# Designing a nanobody against a DUF4222 domain-containing protein

The target was a DUF4222 domain-containing protein from Enterobacteriaceae.

Target sequence: MFSLVQRGQLYADDNGWPVIIYDCDARRVVCRRENGRLRPVSIGEFNGRFERLEHDEYRQIKAEMAQEENIKNLRALRGRSG

Starting nanobody, numbered sequentially along the chain: EVQLVESGGGVVQPGRSLRLSCAASGFTLSLYGMHWVRQAPGKGLEWIGNIKLGGSTNYNPSLKSLVTISRDDSTNTLYLQMNSLRAEDTAIYYCARRGRSDSDSDDYSYFDYWGKGTLVTVSS

Predicted starting complex, target first:
Amino acid sequence: MFSLVQRGQLYADDNGWPVIIYDCDARRVVCRRENGRLRPVSIGEFNGRFERLEHDEYRQIKAEMAQEENIKNLRALRGRSG
Amino acid sequence: EVQLVESGGGVVQPGRSLRLSCAASGFTLSLYGMHWVRQAPGKGLEWIGNIKLGGSTNYNPSLKSLVTISRDDSTNTLYLQMNSLRAEDTAIYYCARRGRSDSDSDDYSYFDYWGKGTLVTVSS
Repeated sequence: MFSLVQRGQLYADDNGWPVIIYDCDARRVVCRRENGRLRPVSIGEFNGRFERLEHDEYRQIKAEMAQEENIKNLRALRGRSG
Repeated sequence: EVQLVESGGGVVQPGRSLRLSCAASGFTLSLYGMHWVRQAPGKGLEWIGNIKLGGSTNYNPSLKSLVTISRDDSTNTLYLQMNSLRAEDTAIYYCARRGRSDSDSDDYSYFDYWGKGTLVTVSS
């Protein structure tokens, strides 16, 4: 099934980071990273390197990121192992 | 807490195959870029390949006919299948999780968690 890339869709880049489709045309896809930066990606690179994210996958990624930050903060308060 | 534990290394004869495992805990393996790297005696780190969210894989061109990366989501385990092993494949093999970074770089300098490594020795 051919799927059309559309503004607002969620994808994971090469590093597994969520990105949002900011703009697209016949030559390139512009992705917005979580840090706010825009990255134009050729259609070939996009099709070969990026994976569509489902809403549940995005939520799980965000939950895991938050949990890891909480653990880091707790370790900083307790003087860290080692 | 995030942990990565490699296993399956050992002494194997040339021409044989070997499958290494990397047991992950503290995170959902399938939601991260996961990589295999190795370090032969007297050499630097050599990237073997990765598996991305969604299951697609990329390999070091010099190794791609000899290796396959896979994962089992139900056991949260990453695998490296190596075929037709040669003496030059003797190395410590590590699995690594790609860290979260604002960098636009694709290099492998930022892995936030590493396993302890598992030694593979290819010898007759």

All structures and binding outcomes here were predicted by computation, and none was measured in an assay.

## Round 1

L31→I and D102→T in the binder weakened predicted binding. Both introduced β-branched side chains, in CDR1 and CDR3 respectively. Neither the start nor the variant could be placed reliably on the target, so contacts offered no explanation. The start remained the parent sequence.

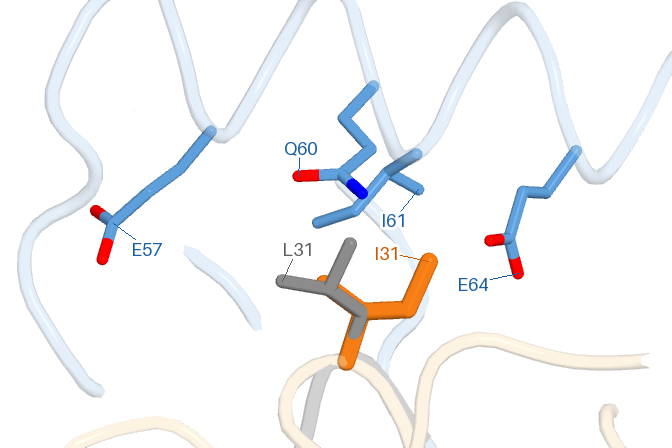
L31→I near target E57, Q60, I61 and E64, with the old side chain gray, the new one orange and target residues blue. Throughout, dashed lines are the polar contacts of just the one model drawn; the text goes by what most predictions agree on, which may be fewer bonds.

## Round 2

Introducing G33→N and G54→R improved predicted binding, and both were carried forward. A defined pose emerged, with N33 in CDR1 hydrogen-bonded to the backbone of target D14. In CDR2, R54 rested against target E51 and hydrogen-bonded to the backbone of target R52. Replacing glycines probably supplied polar anchors, though neither change was tested alone.

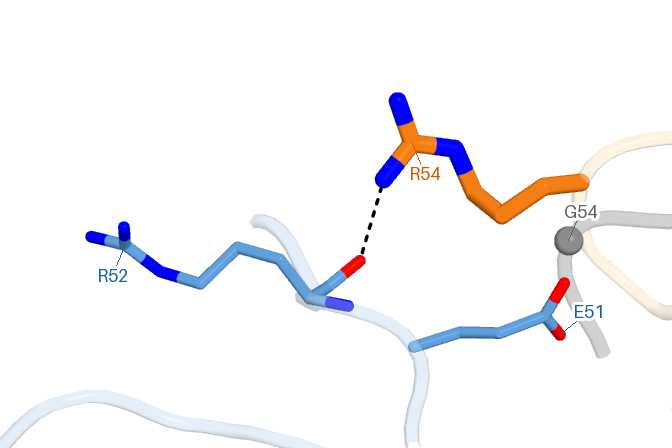
G54→R beside target E51 and R52.

## Round 3

The model said L31→H, G99→Y and S103→D weakened the interface, and the pose became uncertain. L31 had lain against target E57, Q60 and I61, while G99 had grazed target N15 and S103 had grazed target R33 and R39. Histidine may have suited that helical surface poorly, or tyrosine may have crowded CDR3.

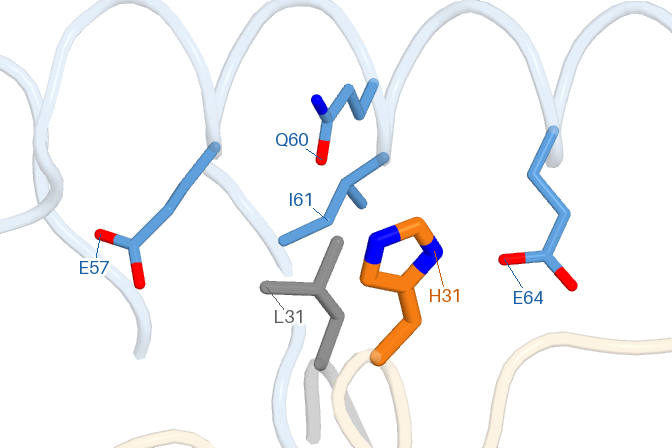
L31→H near target E57, Q60, I61 and E64.

## Round 4

The binder with L31→I and R97→W was predicted to fall far short of the parent sequence. It had no dependable pose. R97 in CDR3 had formed a salt bridge with target E68, which tryptophan could not supply, and isoleucine may also have disturbed the fit against the target helix.

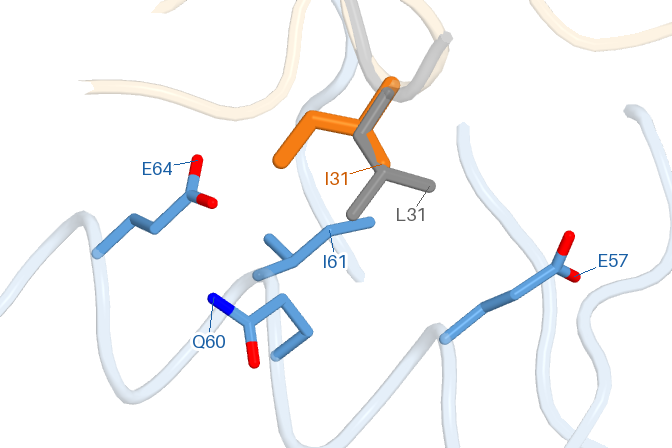
L31→I, with the variant laid onto the earlier design's pose, near target E57, Q60, I61 and E64.

## Round 5

Frankly, the mutant with N33→G, G99→A, R100→Y and Y108→F looked like a large step backward in the prediction. Its placement was unresolved. G99 and Y108 had made little or no contact, so likelier causes were the loss of N33's bond to target D14 or the replacement of R100. That CDR3 arginine had hydrogen-bonded to the target's G16 backbone and lain against I61 and M65.

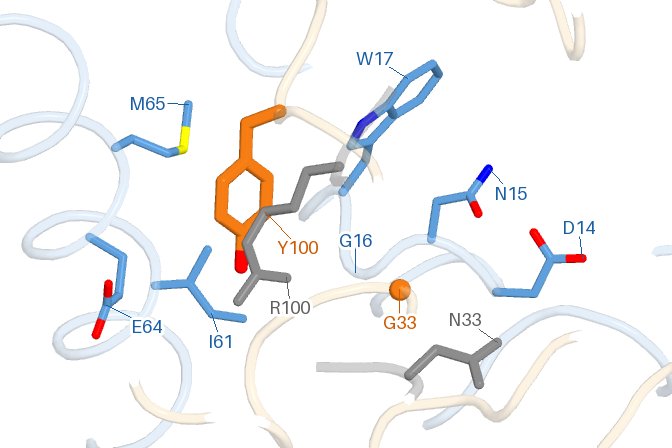
R100→Y and N33→G among target D14, N15, G16, W17, I61 and M65.

## Round 6

K52→F, R98→T and G99→V in the binder weakened predicted binding and left no reliable pose. K52 in CDR2 had formed a salt bridge with target D14, and R98 in CDR3 had hydrogen-bonded to target N15. Uncharged phenylalanine and short threonine were probably poorer partners for this polar target loop.

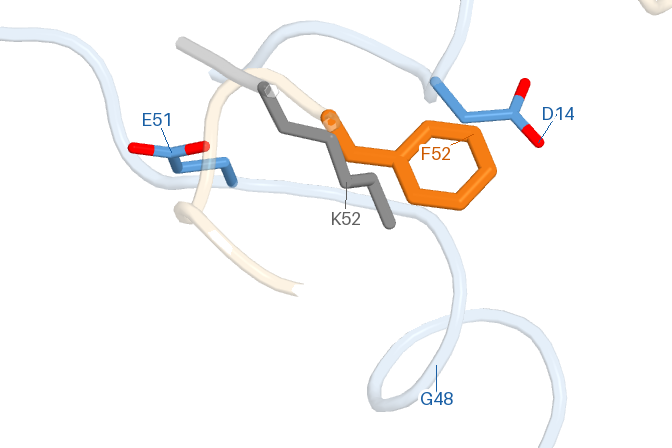
K52→F near target D14, G48 and E51.

## Round 7

Introducing F27→N, L53→Y and R98→N brought a steep decline in predicted binding, with no settled pose. Binder F27 had only brushed target E64 and E68, and binder L53 had only brushed target A12, E51 and L53. Shortening R98 may have put target N15 out of reach, while replacing F27 may have unsettled CDR1.

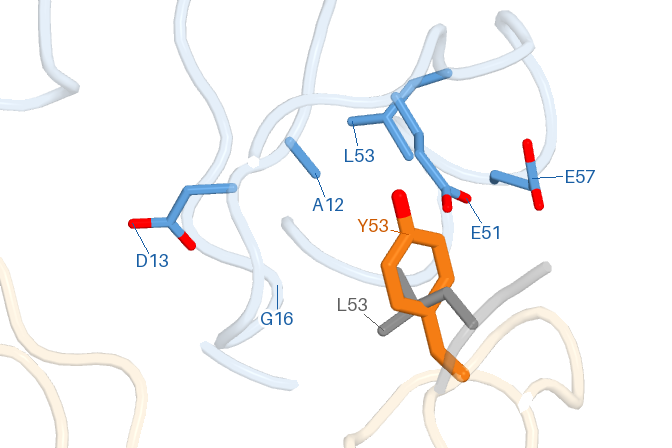
Binder L53→Y near target A12, E51, L53 and E57.

## Round 8

The model said F27→R, N33→R and K52→Y weakened the interface, and it could not place the variant with confidence. N33 and K52 had both held target D14, through its backbone and its charge respectively. Bulkier replacements plausibly disrupted that arrangement.

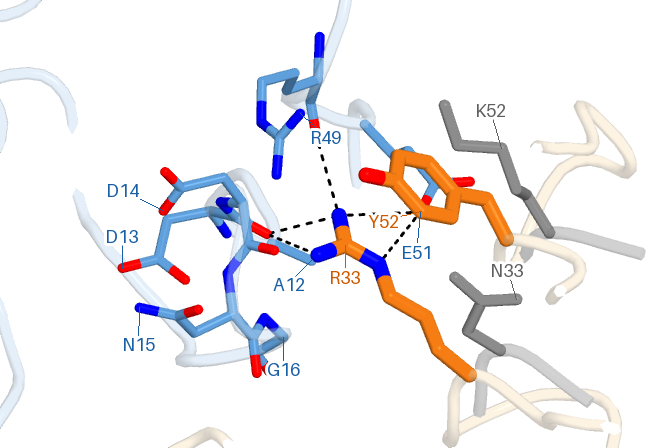
N33→R and K52→Y around target D14, N15, R49 and E51.

## Round 9

The binder with F27→Y, Y32→R and D102→V was predicted to outbind the parent sequence by a wide margin, and it became the new parent. Y27 stayed peripheral. R32 gave up tyrosine's hydrogen bond to target E68 and only skimmed the surface. V102 lost aspartate's contacts with target W17, R33 and N35, including the salt bridge to R33.

Elsewhere, framework V2 settled against target E68 and the S101 backbone bonded to target W17, while R100 left target I61. These contacts did not readily explain so large a gain, though added positive charge may have suited the acidic target helix.

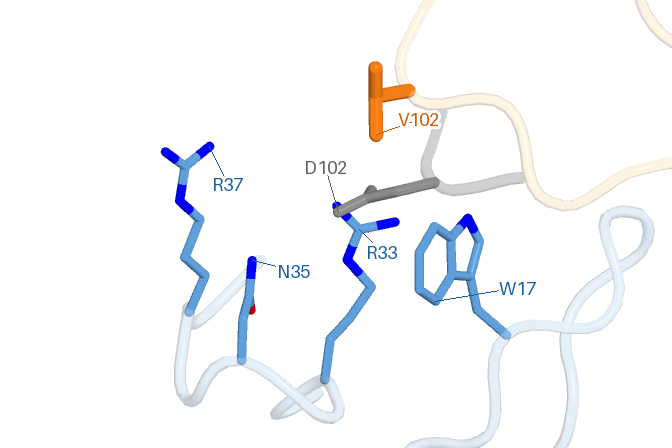
D102→V near target W17, R33, N35 and R37.

## Round 10

The mutant with R100→Y and S109→D looked like a step backward in the model. Y100 kept the hydrogen bond to the target's G16 backbone and lay against W17, P18 and M65, but binder S101 lost its bond to W17. Position 109 made no lasting contact either way. Both changes lowered the binder's net charge, which may have mattered.

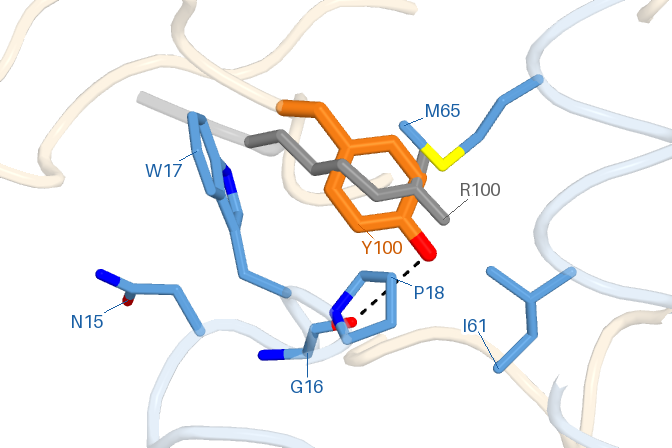
R100→Y beside target G16, W17, P18 and M65.

## Round 11

Y27→F, N33→G and R100→Y in the binder greatly weakened predicted binding. Position 27 remained marginal. G33 bonded to the backbone of target N15 instead of D14, and K52 lost its salt bridge to D14. Y100 retained only the packing against target W17. A looser hold on the target's D14–W17 stretch was the likely cost.

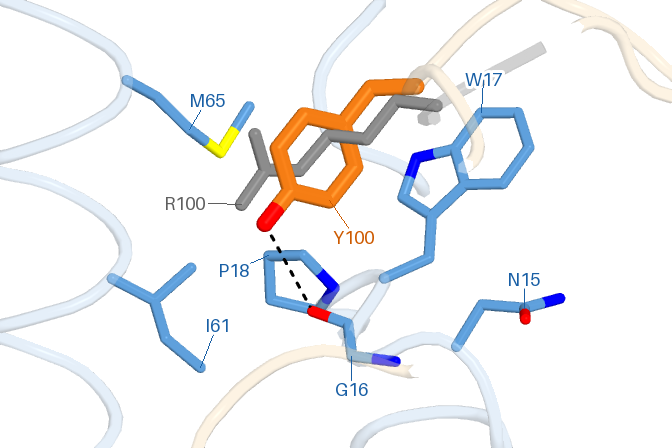
R100→Y near target N15, G16, W17 and M65.

## Round 12

Introducing R100→Y and D104→T produced a large decline in predicted binding. The pose shifted, and Y100 touched target W17 and M65 without bonding to G16. S101 again lost its bond to target W17, while position 104, previously free, just reached target R33. The missing hydrogen bonds probably outweighed the new contacts made by CDR2.

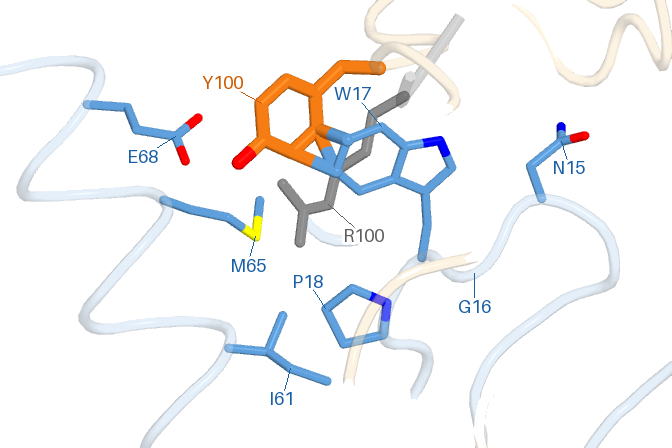
R100→Y near target G16, W17, M65 and E68.

## Round 13

The model said Y27→F, S56→R, V102→D and D104→T strengthened the interface, and all were carried forward. In CDR2, R56 replaced serine's hydrogen bond to target E51 with a salt bridge and packing. The restored D102 paired with target R33 and R37, where valine had made no stable contact. T104 lay against target R49, and F27 stayed peripheral. Better charge matching on both patches was a plausible reason, although no change was isolated.

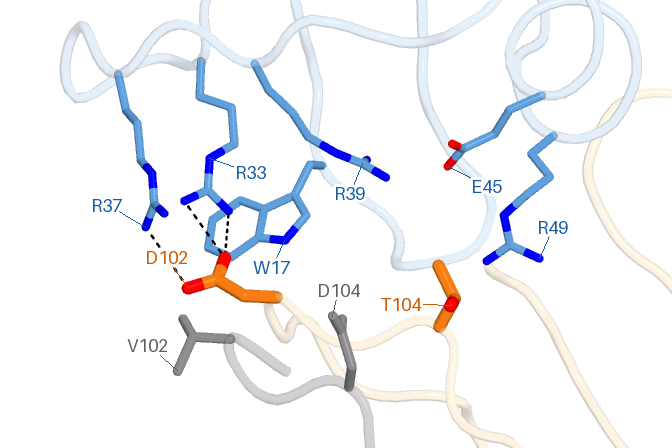
D104→T and V102→D, with the old binder laid onto the new pose, near target R33, R37 and R49.

## Round 14

The binder with R56→T, R98→Q, R100→Y and S101→T was predicted to underperform the parent sequence badly. T56 lost the salt bridge to target E51, and T101 touched target N15 without serine's backbone bonds to N15 and W17. Q98 preserved the contacts with target N15, but Y100 lost the bond to target G16. Packing apparently could not replace the polar links.

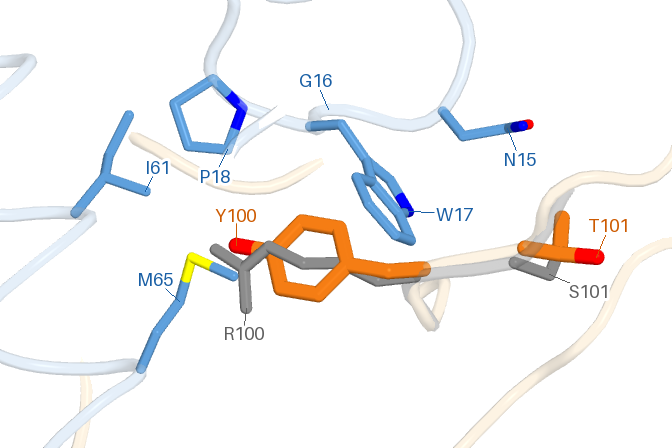
R100→Y and S101→T beside target N15, G16, W17, P18 and M65.

## Round 15

Frankly, the mutant with L53→R, R54→N and R100→L looked like a major setback in the prediction. No trustworthy pose remained. R54 had bonded to the target's R52 backbone and formed a salt bridge with E57, and asparagine lacked its reach and charge. Leucine at 100 could offer packing but no side-chain hydrogen bond. Arginine at 53, where leucine had met target E51, may have added crowding.

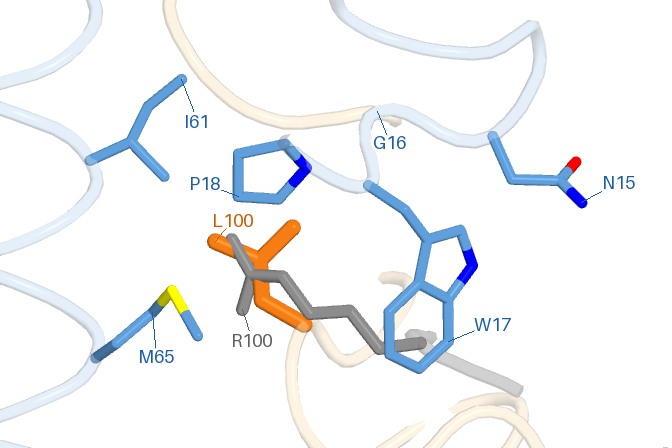
R100→L near target G16, W17, I61 and M65.

## Round 16

F27→M, R97→S and R98→S in the binder sharply weakened predicted binding. S97 lost the salt bridge to target E68, S98 touched target N15 without a hydrogen bond, and M27 remained marginal. Binder R32 took over the pairing with E68 and N33 bonded to N15, but these substitutes apparently did not make up for the CDR3 arginines.

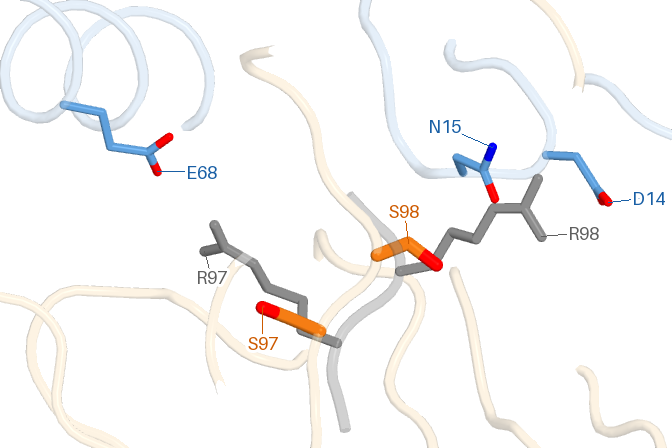
R98→S and R97→S near target D14, N15 and E68.

## Round 17

Introducing N33→S, R56→S, R100→Y and T104→P lowered predicted binding. S33 and Y100 lost the hydrogen bonds to the target backbone at D14 and G16, while S56 and P104 lost hold of target E51 and R49. Backbone bonds from binder S101 and S103 also disappeared, so the cost was probably shared.

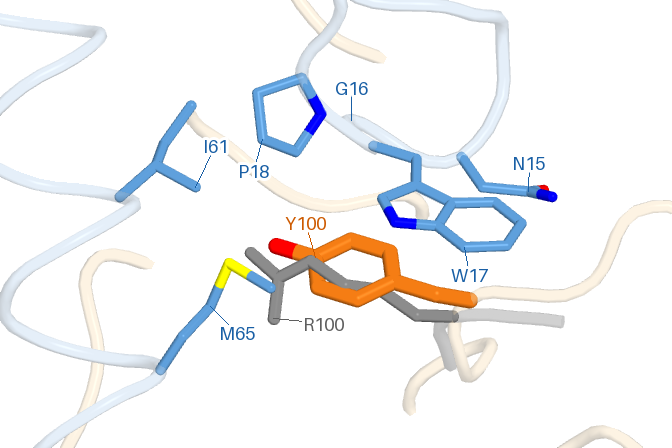
R100→Y alongside target G16, W17 and M65.

## The best design and what the predictions favor

The round 13 design was the best overall, with a confidently modelled interface and far better predicted binding than the start. It carried Y32→R, G33→N, G54→R, S56→R and D104→T.

Final sequence: EVQLVESGGGVVQPGRSLRLSCAASGFTLSLRNMHWVRQAPGKGLEWIGNIKLRGRTNYNPSLKSLVTISRDDSTNTLYLQMNSLRAEDTAIYYCARRGRSDSTSDDYSYFDYWGKGTLVTVSS

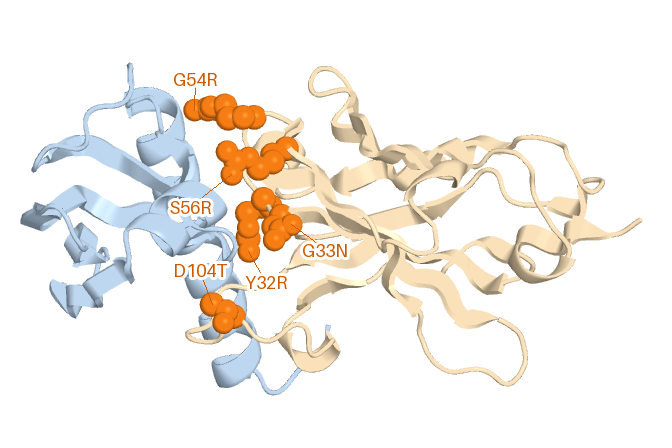
The whole final complex, with the target pale blue, the binder pale orange and side chains that differ from the start as orange spheres.

The predictions favored long, positive binder side chains facing the target's acids: K52 at D14, R54 at E57, R56 at E51 and R97 at E68. The target's basic R33 and R37 accepted an aspartate at binder position 102, although a design with valine there also fared well. Binder L31 supplied nonpolar packing along the target helix around I61, and the small, neutral T104 fitted against target R49.

They also favored hydrogen bonds along the target's D14–W17 stretch, made by asparagine at binder position 33, arginines at 98 and 100, and the backbone of S101 and S103.

Changes always came in groups, so individual roles remained inferences. Still, every variant that replaced binder L31, N33, K52, R97, R98 or R100 fared worse. The predictions argued most consistently against trading the charged, hydrogen-bonding side chains for aromatic or shorter ones, even where packing survived, as it often did with tyrosine at 100.